# A nanobody against the helical face of YcgZ

The site on YcgZ, a two-component-system connector protein from Pantoea, posed a mixed chemical problem. Its helices displayed leucines and phenylalanines close to glutamates, arginines and a lysine. Covering nonpolar surface is generally favorable, but stripping water from a charge without supplying a partner is costly, and here the two kinds of surface lay side by side.

Target sequence: MHNSGNRKPADRFRNHYASDEAEARAFNMGTVVYELIDSGTVISRKSVCCKLLARLERCESPEEEHLYFRMIRSLFGRH

Starting nanobody: QVQLQESGGGLVQAGGSLRLSCAASGITLSKLLAAWYRQTPGKQRERIAIIASFGMASYVDSVKGRFTISRDDAKNTMYLQMNSLIPEDTAVYYCNLIDISPHHTYYFWGRGTQVTVSS

The predicted pose of the binder on its target:
């Protein structure tokens, strides 16, 4: 993670390669969905967000934290 | 330029309440993850509450049921309502906005506001 603290993110984009992050997002989204199915909770942007926020409460590494941040962002920032 | 201004801190007796405010300029708060952190001397800064789109929020166990994070989109301001305060809540409280792009995460921090809870 670059911690430059500025607004020049384009310098660090790597747009040619699928990353292990994409696989991690897909896996973790799958486990969230199965948790919701198991609990009988309606699957929605809100219910998925609640699960991801709860995971943020328990996460213990910057990599895990950033994964959940990005998953939450993708629920609401796509059009 | 992005600026975050905290207010509402101060001295309060145990059992009391305070409401912290974080006014944002240069950035639209409602589209970001927003959080409150606190720090005591000699310890790492700790996230205690976070709020996302649609008002979904999460809290660490030590503040659940006592603290409520909220925001007012019209005022571009985030709040932390702190009830049933105890001396262990004494800390500098920081507001934080988390701006996530596909490849980078940017953090914007306020300067912090002191909360002191006396017995």
């Amino acid at each position: 993670m670059h911690n430059s603290g500025n607004r020049k993110p384009a310098d660090r984009f790597r747009n040619h390669y699928a990353s292990d992050e994409a696989e991690a997002r897909a896996f973790n989204m799958g486990t969230v969905v199965y948790e919701l199915i198991d609990s009988g909770t309606v699957i929605s942007r809100k219910s998925v967000c609640c699960k991801l926020l709860a995971r943020l409460e328990r996460c213990e590494s910057p990599e895990e934290e950033h994964l959940y941040f990005r998953m939450i962002r993708s629920l609401f920032g796509r059009h | 330029q992005v600026q975050l201004q905290e207010s509402g801190g101060g001295l309060v007796q145990a059992g009391g309440s305070l409401r912290l405010s974080c006014a944002a300029s240069g950035i639209t708060l409602s589209k970001l993850l927003a959080a409150w952190y606190r720090q005591t001397p000699g310890k790492q800064r700790e996230r205690i509450a976070i709020i996302a789109s649609f008002g979904m929020a999460s809290y660490v166990d030590s503040v659940k049921g006592r603290f409520t994070i909220s925001r007012d989109d019209a005022k571009n301001t985030m709040y932390l309502q702190m009830n049933s305060l105890i001396p262990e809540d004494t800390a500098v409280y920081y507001c934080n906005l988390i701006d996530i792009s596909p490849h980078h995460t940017y953090y914007f921090w306020g300067r912090g506001t002191q909360v002191t809870v006396s017995s």

Every structure and every effect on binding described here came from computation, not experiment. Residues are numbered sequentially along each chain, without an antibody numbering scheme. Each trial mutated the best nanobody so far, called the reference, and was compared with it.

In the starting model, the binder's CDR2 loop lay along target Lys46, Cys49, Cys50, Leu53 and Phe76. CDR1 and CDR3 converged on target Phe69, while framework Arg47 formed a salt bridge with target Glu65.

## Trial 1: Ile50Asp and Met56Glu

Ile50Asp with Met56Glu, both in CDR2, sent predicted binding downward. Ile50 had grazed target Leu53, Leu56 and Phe69, and Met56 had rested against target Lys46, Cys49 and Cys50. The variant could not be placed reliably on the target. Two carboxylates were probably costly to bury on this largely nonpolar surface, even with a lysine nearby.

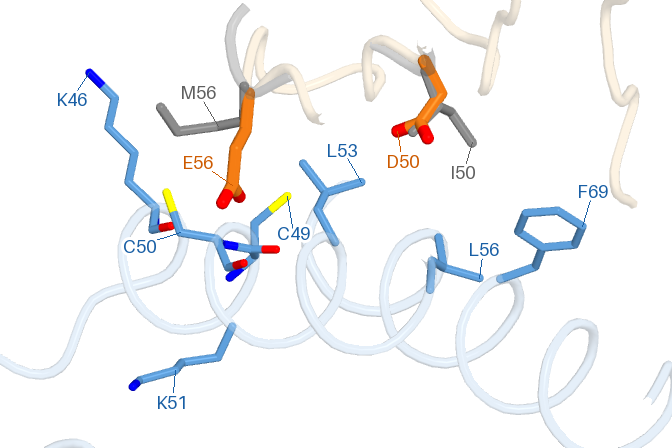
Ile50Asp and Met56Glu overlaid on the earlier pose near target Lys46, Cys50 and Leu53, with old side chains gray, new ones orange and target residues blue. These views use one predicted model apiece and draw its polar contacts as dashes; the text follows the consensus of the predictions, so the two can differ.

## Trial 2: Tyr106Phe and Phe108His

Tyr106Phe and Phe108His were computed to leave binding about level with the reference. Neither CDR3 position held a lasting target contact before or after, which probably explained the tolerance. Elsewhere, binder Ile50 settled against target Leu53 and binder Ser58 lost its hydrogen bond to that residue's backbone. The starting design remained the reference.

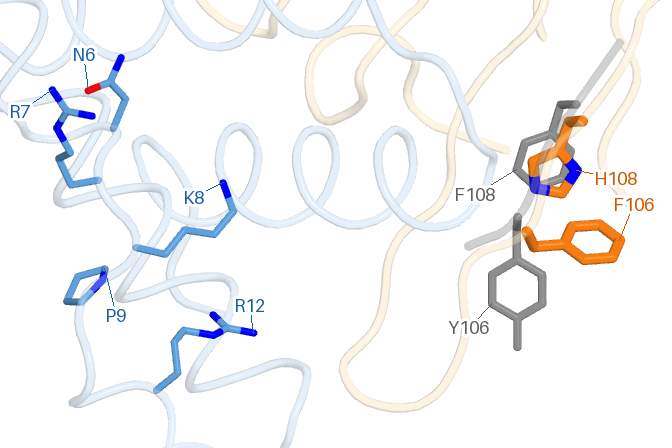
Tyr106Phe and Phe108His, shown with target Asn6, Arg7, Lys8, Pro9 and Arg12.

## Trial 3: Ser53Pro and Ile100Val

Predicted affinity following Ser53Pro and Ile100Val turned out higher, and both were carried forward. In CDR2, Pro53 kept serine's contact with target Phe76; in CDR3, Val100 kept isoleucine's contacts with target Phe69, Arg70 and Arg73. Binder Ile50 gained contact with target Leu53, and binder Thr105 with target His66 and Phe69, although two hydrogen bonds and a salt bridge disappeared. Proline may have stiffened its loop, or the smaller valine allowed a closer fit, but the trial did not separate them.

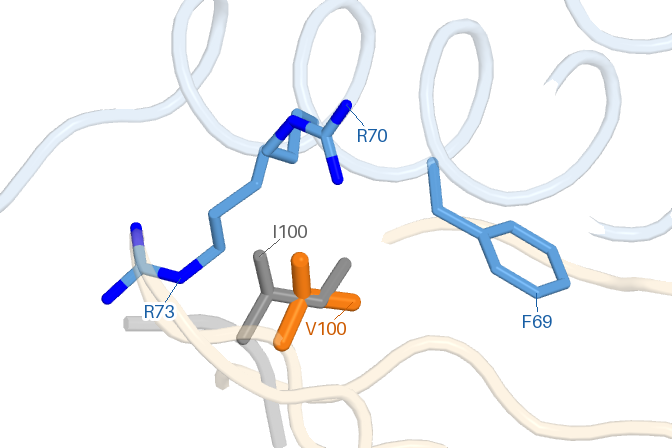
Ile100Val beside target Phe69, Arg70 and Arg73.

## Trial 4: Val100Thr

Val100Thr registered as making little difference to predicted affinity. Threonine has nearly valine's shape and touched the same target Phe69, Arg70 and Arg73, suggesting that this partly polar pocket could accommodate a hydroxyl. Binder Lys64 regained its salt bridge to target Glu57, among other shifts, without a net benefit. Valine stayed.

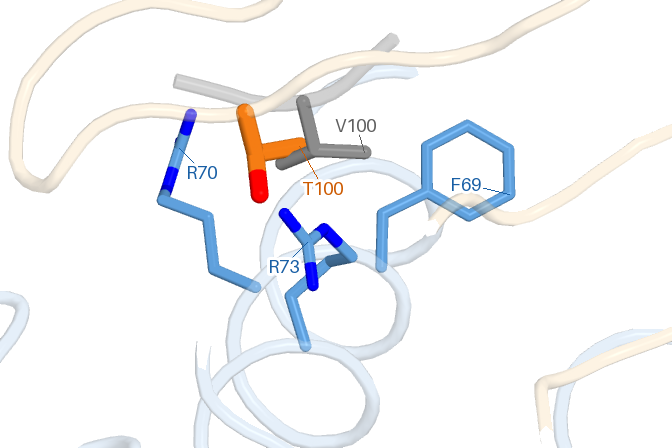
Val100Thr with target Phe69, Arg70 and Arg73.

## Trial 5: Ile50Thr and Tyr107Trp

According to the model, Ile50Thr with Tyr107Trp lowered affinity. Thr50 still met target Leu53, though with less nonpolar surface to offer. In CDR3, Tyr107 had lain against target Phe69 and hydrogen-bonded to target Glu65; tryptophan kept the former and reached target His66, but lost the bond. Binder Thr105 also left target His66 and Phe69. Either mutation could have been responsible, and neither was kept.

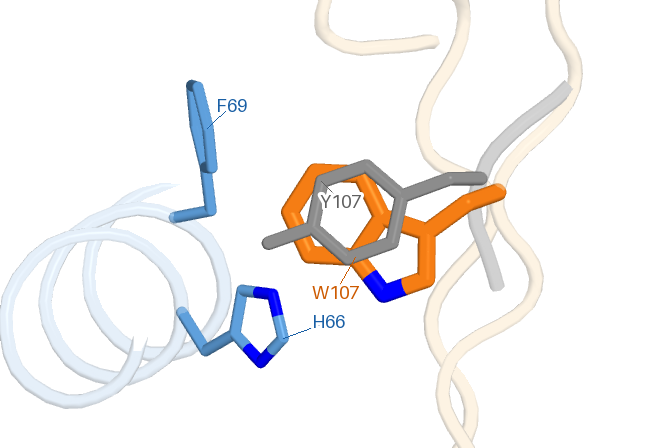
Tyr107Trp near target His66 and Phe69, with the old binder overlaid on the new pose.

## Trial 6: Ile50Tyr, Phe54Leu and Val100Trp

After Ile50Tyr, Phe54Leu and Val100Trp, the binder showed a large predicted loss in affinity. The original residues had covered target Leu53, Phe76 and the Phe69–Arg70–Arg73 cluster, respectively, and no dependable complex emerged without them. Large rings at 50 and 100 may have crowded the interface, while leucine removed an aromatic partner for target Phe76.

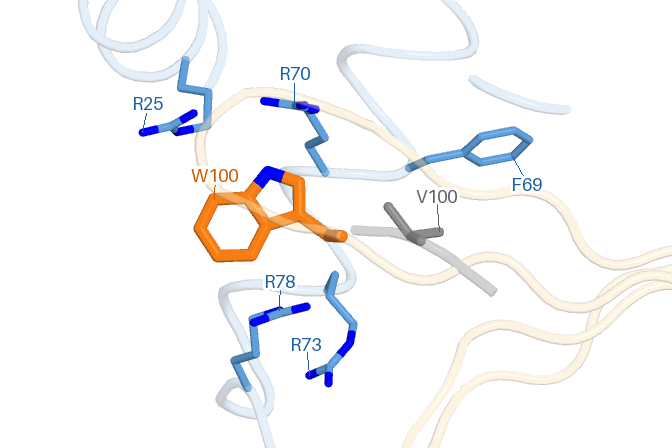
Val100Trp with target Arg25, Phe69, Arg70, Arg73 and Arg78.

## Trial 7: Lys31Gly and Phe54Tyr

Lys31Gly together with Phe54Tyr moved predicted binding upward, giving a new reference. In CDR1, Lys31 had just brushed target Arg73, whereas glycine made no persistent contact. Tyr54 preserved the aromatic contact with target Phe76, and binder Leu33 additionally reached target Ile72. Removing a positive charge near an arginine may have relieved repulsion, although neither mutation was tested alone.

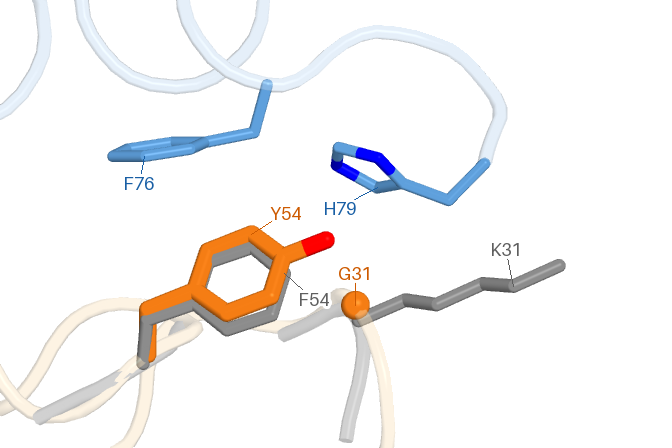
Lys31Gly and Phe54Tyr, shown with target Phe76 and His79.

## Trial 8: Ile50Lys and Tyr59His

Computed against the reference, Ile50Lys with Tyr59His was strongly negative for binding. Ile50 had sat against target Leu53, while Tyr59, also in CDR2, had only skimmed target Glu57. The model found no trustworthy pose for the variant. As with aspartate earlier, a charge at position 50 was a plausible cause, since leucine offers it no partner.

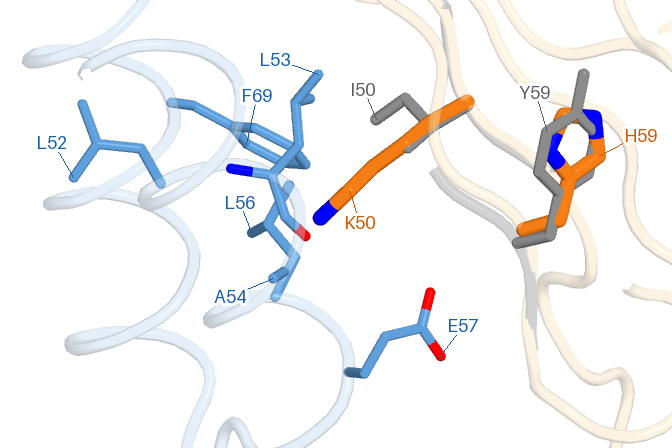
Ile50Lys and Tyr59His overlaid on the earlier pose near target Leu53, Leu56, Glu57 and Phe69.

## Trial 9: Leu33Phe, Ser58Thr and Ile98Thr

Modelled affinity following Leu33Phe, Ser58Thr and Ile98Thr came out lower. Each position kept its target partners: Phe69 and Ile72 for 33, Leu53 for 58, and Phe69 for 98 in CDR3. Binder Pro53, however, lost contact with target Phe76. A bulkier residue at 33 and a more polar one at 98 may have fitted less well around target Phe69. All three were dropped.

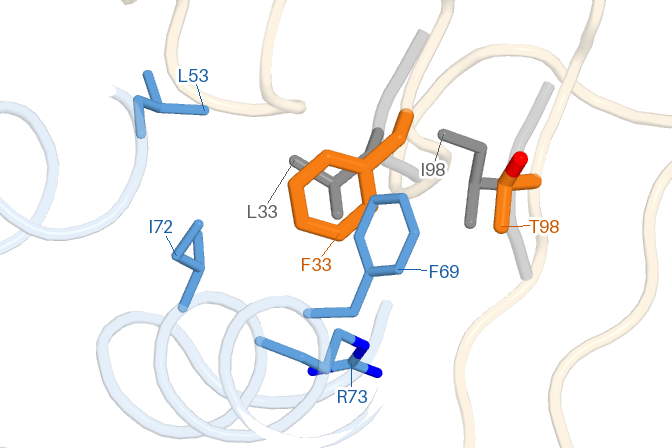
Leu33Phe and Ile98Thr with target Leu53, Phe69, Ile72 and Arg73.

## Trial 10: Ser101Gly

Ser101Gly registered as roughly neutral for predicted affinity. The CDR3 serine had made only glancing contact with target Arg70, and glycine was similarly marginal against target Arg73. The side chain apparently contributed little, and the reference was unchanged.

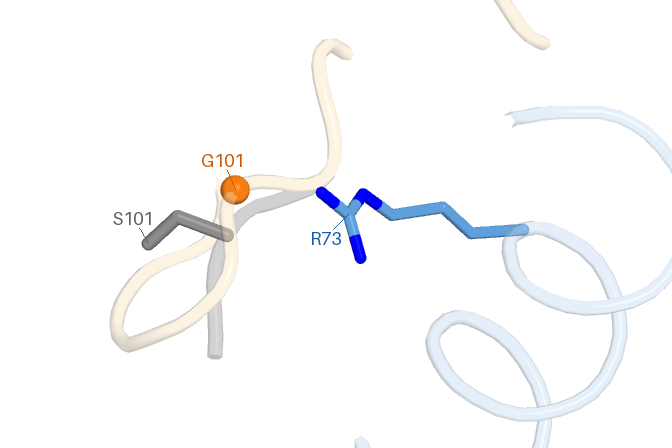
Ser101Gly near target Arg73.

## Trial 11: Leu33Ile and Tyr54Phe

By the model's estimate, Leu33Ile with Tyr54Phe left affinity essentially unaltered, so neither was adopted. Ile33 covered target Phe69 and Ile72 as leucine had, and Phe54 met target Phe76 as tyrosine had. Unless the mutations offset each other, the tyrosine hydroxyl mattered little, which pointed tentatively to Lys31Gly as the useful change in trial 7.

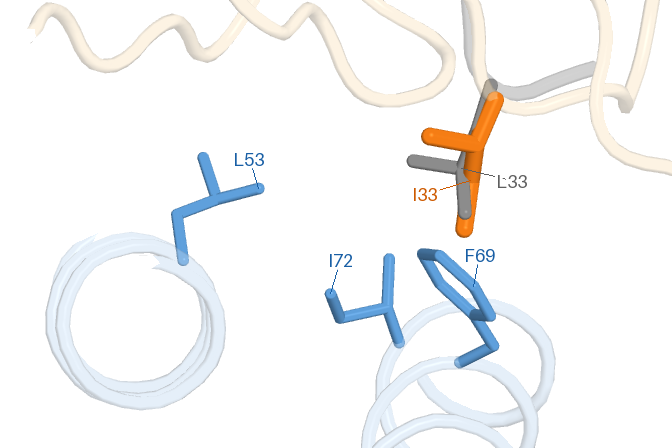
Leu33Ile beside target Leu53, Phe69 and Ile72.

## Trial 12: Leu33Ile and Ile98Phe

After Leu33Ile and Ile98Phe, expected affinity fell far below the reference. Ile33 again kept its contacts. Phe98 retained target Phe69 and extended to target Arg70, while binder Val100 lost a backbone hydrogen bond to target Arg73. Because Ile33 had been tolerated in the previous trial, suspicion fell on Phe98, whose ring may have displaced the neighboring part of CDR3.

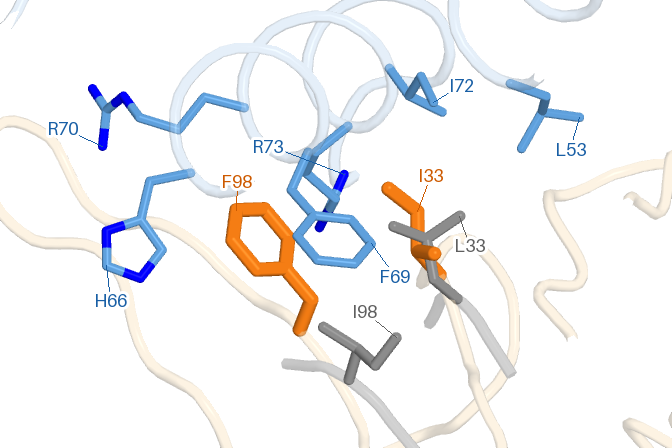
Leu33Ile and Ile98Phe with target Phe69, Arg70, Ile72 and Arg73.

## Trial 13: Leu29Ile, Ser58Tyr and Val100Ile

Leu29Ile, Ser58Tyr and Val100Ile drove predicted binding sharply downward. Position 29 in CDR1 had no stable target contact in either form, and Ile100 retained all of valine's interactions. Tyr58 spread from target Leu53 onto Ala54 and Glu57. These contacts did not explain the loss, but they showed that touching more of the target need not improve a design.

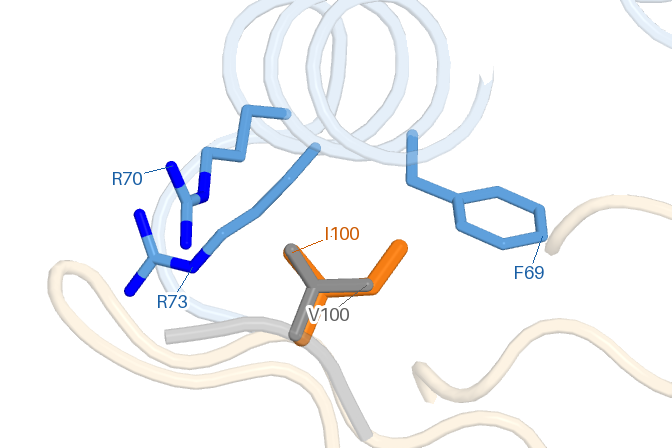
Val100Ile against target Phe69, Arg70 and Arg73.

## Trial 14: Ser58His

Ser58His was computed as positive for binding relative to the reference, and it was kept. Serine had touched only target Leu53. Histidine covered both Leu53 and Ala54 and formed a hydrogen bond to target Glu57. As a lone mutation, it could take the credit: its compact ring seemed to suit this boundary, covering nonpolar surface while offering an NH to the carboxylate.

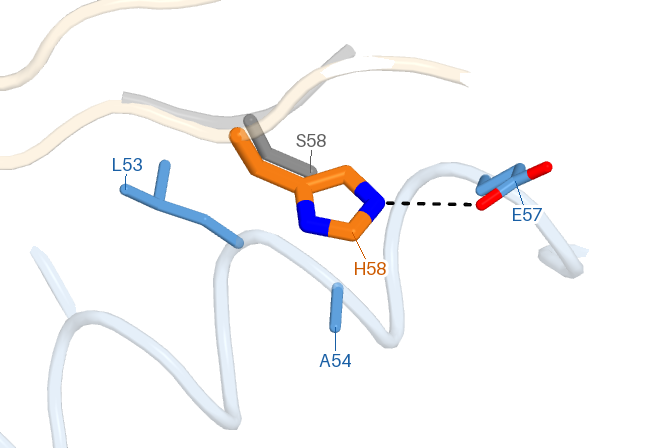
Ser58His with target Leu53, Ala54 and Glu57.

## Trial 15: Ser101Gly, Pro102Asn and Thr105Ile

Predicted affinity following Ser101Gly, Pro102Asn and Thr105Ile was higher, and all three CDR3 mutations entered the reference. Positions 101 and 102 stayed peripheral, grazing target Arg70, with Asn102 also just reaching target Arg78. Thr105 had hydrogen-bonded to target His66 and touched Phe69; isoleucine gave up the bond and nestled against both rings. That nonpolar contact was a plausible source of the gain, though altered loop flexibility could also have contributed.

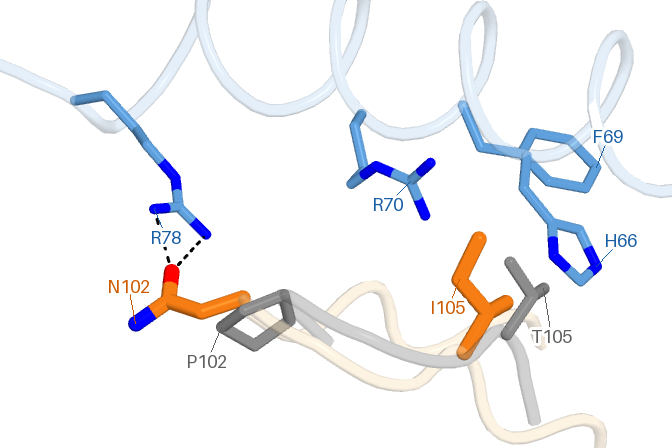
Thr105Ile and Pro102Asn with target His66, Phe69, Arg70 and Arg78.

## Trial 16: Ala52Val

Ala52Val registered as a loss in predicted affinity and was discarded. The CDR2 alanine had lightly touched target Cys49, Leu53, Ile72 and Phe76, and valine pressed more fully against all but Ile72. Binder Met56 gained contact with target Leu53, but binder Ile50 lost it. The extra methyl groups probably acted as a wedge in a space better suited to alanine.

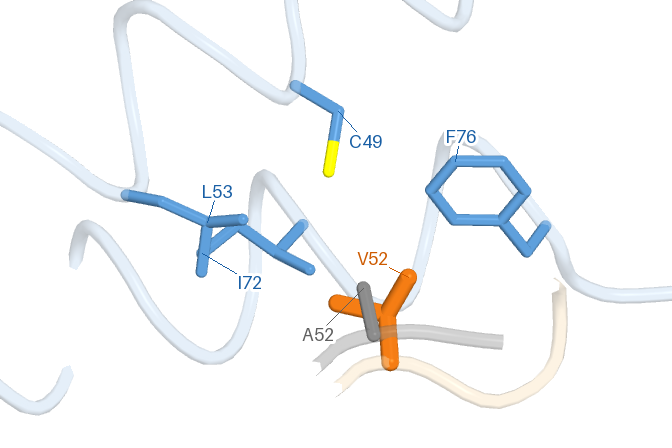
Ala52Val among target Cys49, Leu53, Ile72 and Phe76.

## Trial 17: His58Met and Ile105Thr

In the model, His58Met with Ile105Thr greatly lowered affinity. Met58 still covered target Leu53 and Ala54 but lacked the hydrogen bond to Glu57, and binder Val60 also lost contact with that glutamate. Thr105 recovered its bond to target His66 in place of isoleucine's nonpolar contact. The result fitted the readings of trials 14 and 15, although the loss could not be divided between the two positions.

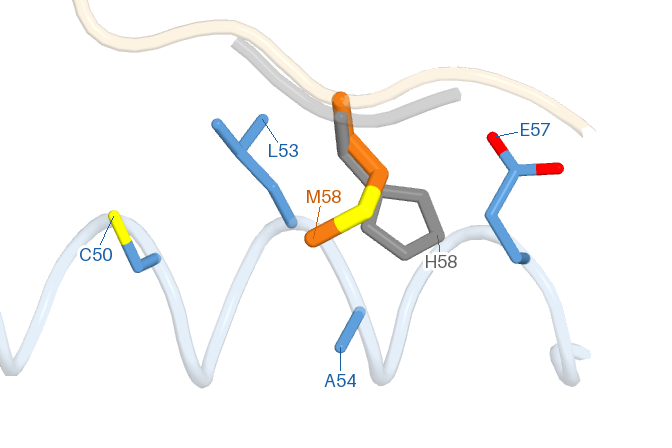
His58Met beside target Cys50, Leu53, Ala54 and Glu57.

## Trial 18: Leu33His, Tyr54Arg and Tyr107Leu

After Leu33His, Tyr54Arg and Tyr107Leu, the binder showed a steep predicted loss relative to the reference. Leu33 and Tyr107 had flanked target Phe69, Tyr107 had bonded to target Glu65, and Tyr54 had covered target Phe76. The variant adopted another pose: His33 met target Ala26 and Gly30, Arg54 brushed target Glu23, and Leu107 lay against target Ile37 and Ile43. Changing three partners of the target's phenylalanines at once probably undermined the original arrangement.

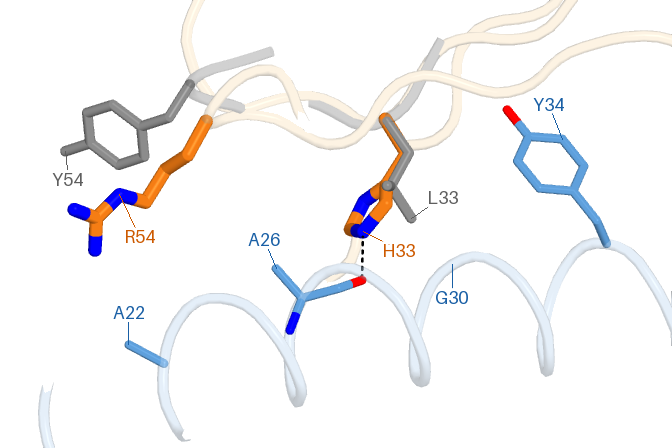
Leu33His and Tyr54Arg with target Ala22, Ala26, Gly30 and Tyr34, the old binder overlaid on the new pose.

## The resulting design

The best design was the reference established in trial 15, carrying Lys31Gly, Ser53Pro, Phe54Tyr, Ser58His, Ile100Val, Ser101Gly, Pro102Asn and Thr105Ile. Its interface was modelled with confidence, and its predicted binding was far better than that of the starting nanobody.

Final sequence: QVQLQESGGGLVQAGGSLRLSCAASGITLSGLLAAWYRQTPGKQRERIAIIAPYGMAHYVDSVKGRFTISRDDAKNTMYLQMNSLIPEDTAVYYCNLIDVGNHHIYYFWGRGTQVTVSS

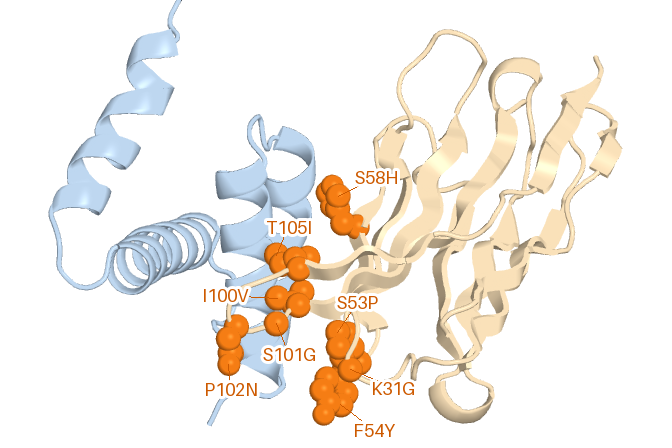
The whole final complex, with the target pale blue, the binder pale orange and side chains that differ from the start as orange spheres.

## What YcgZ asked of a binder

The predictions favored close, mostly nonpolar coverage of three target residues. Phe69 was surrounded by binder Leu33, Ile98, Val100, Ile105 and Tyr107, with isoleucine apparently acceptable at 33 and threonine at 100. Phe76 was covered by binder Pro53, Met56 and an aromatic ring at 54. Leu53 was met by binder Ile50 and His58, with a small alanine preferred nearby at 52.

At the edges, the favored design paired the target's glutamates with polar side chains: binder His58 with Glu57, and binder Arg47 and Tyr107 with Glu65. Arg47 was never varied, so its importance remained untested. Binder positions 101, 106 and 108 appeared to contribute little.

The predictions disfavored extra bulk at binder position 52 and, on evidence from combined mutations only, charges at 50 or 56, large rings at 50, 98 or 100, and replacement of Tyr107. Overall, they favored side chains sized to the available space, with hydrogen-bond donors placed where the nonpolar surface met the glutamates.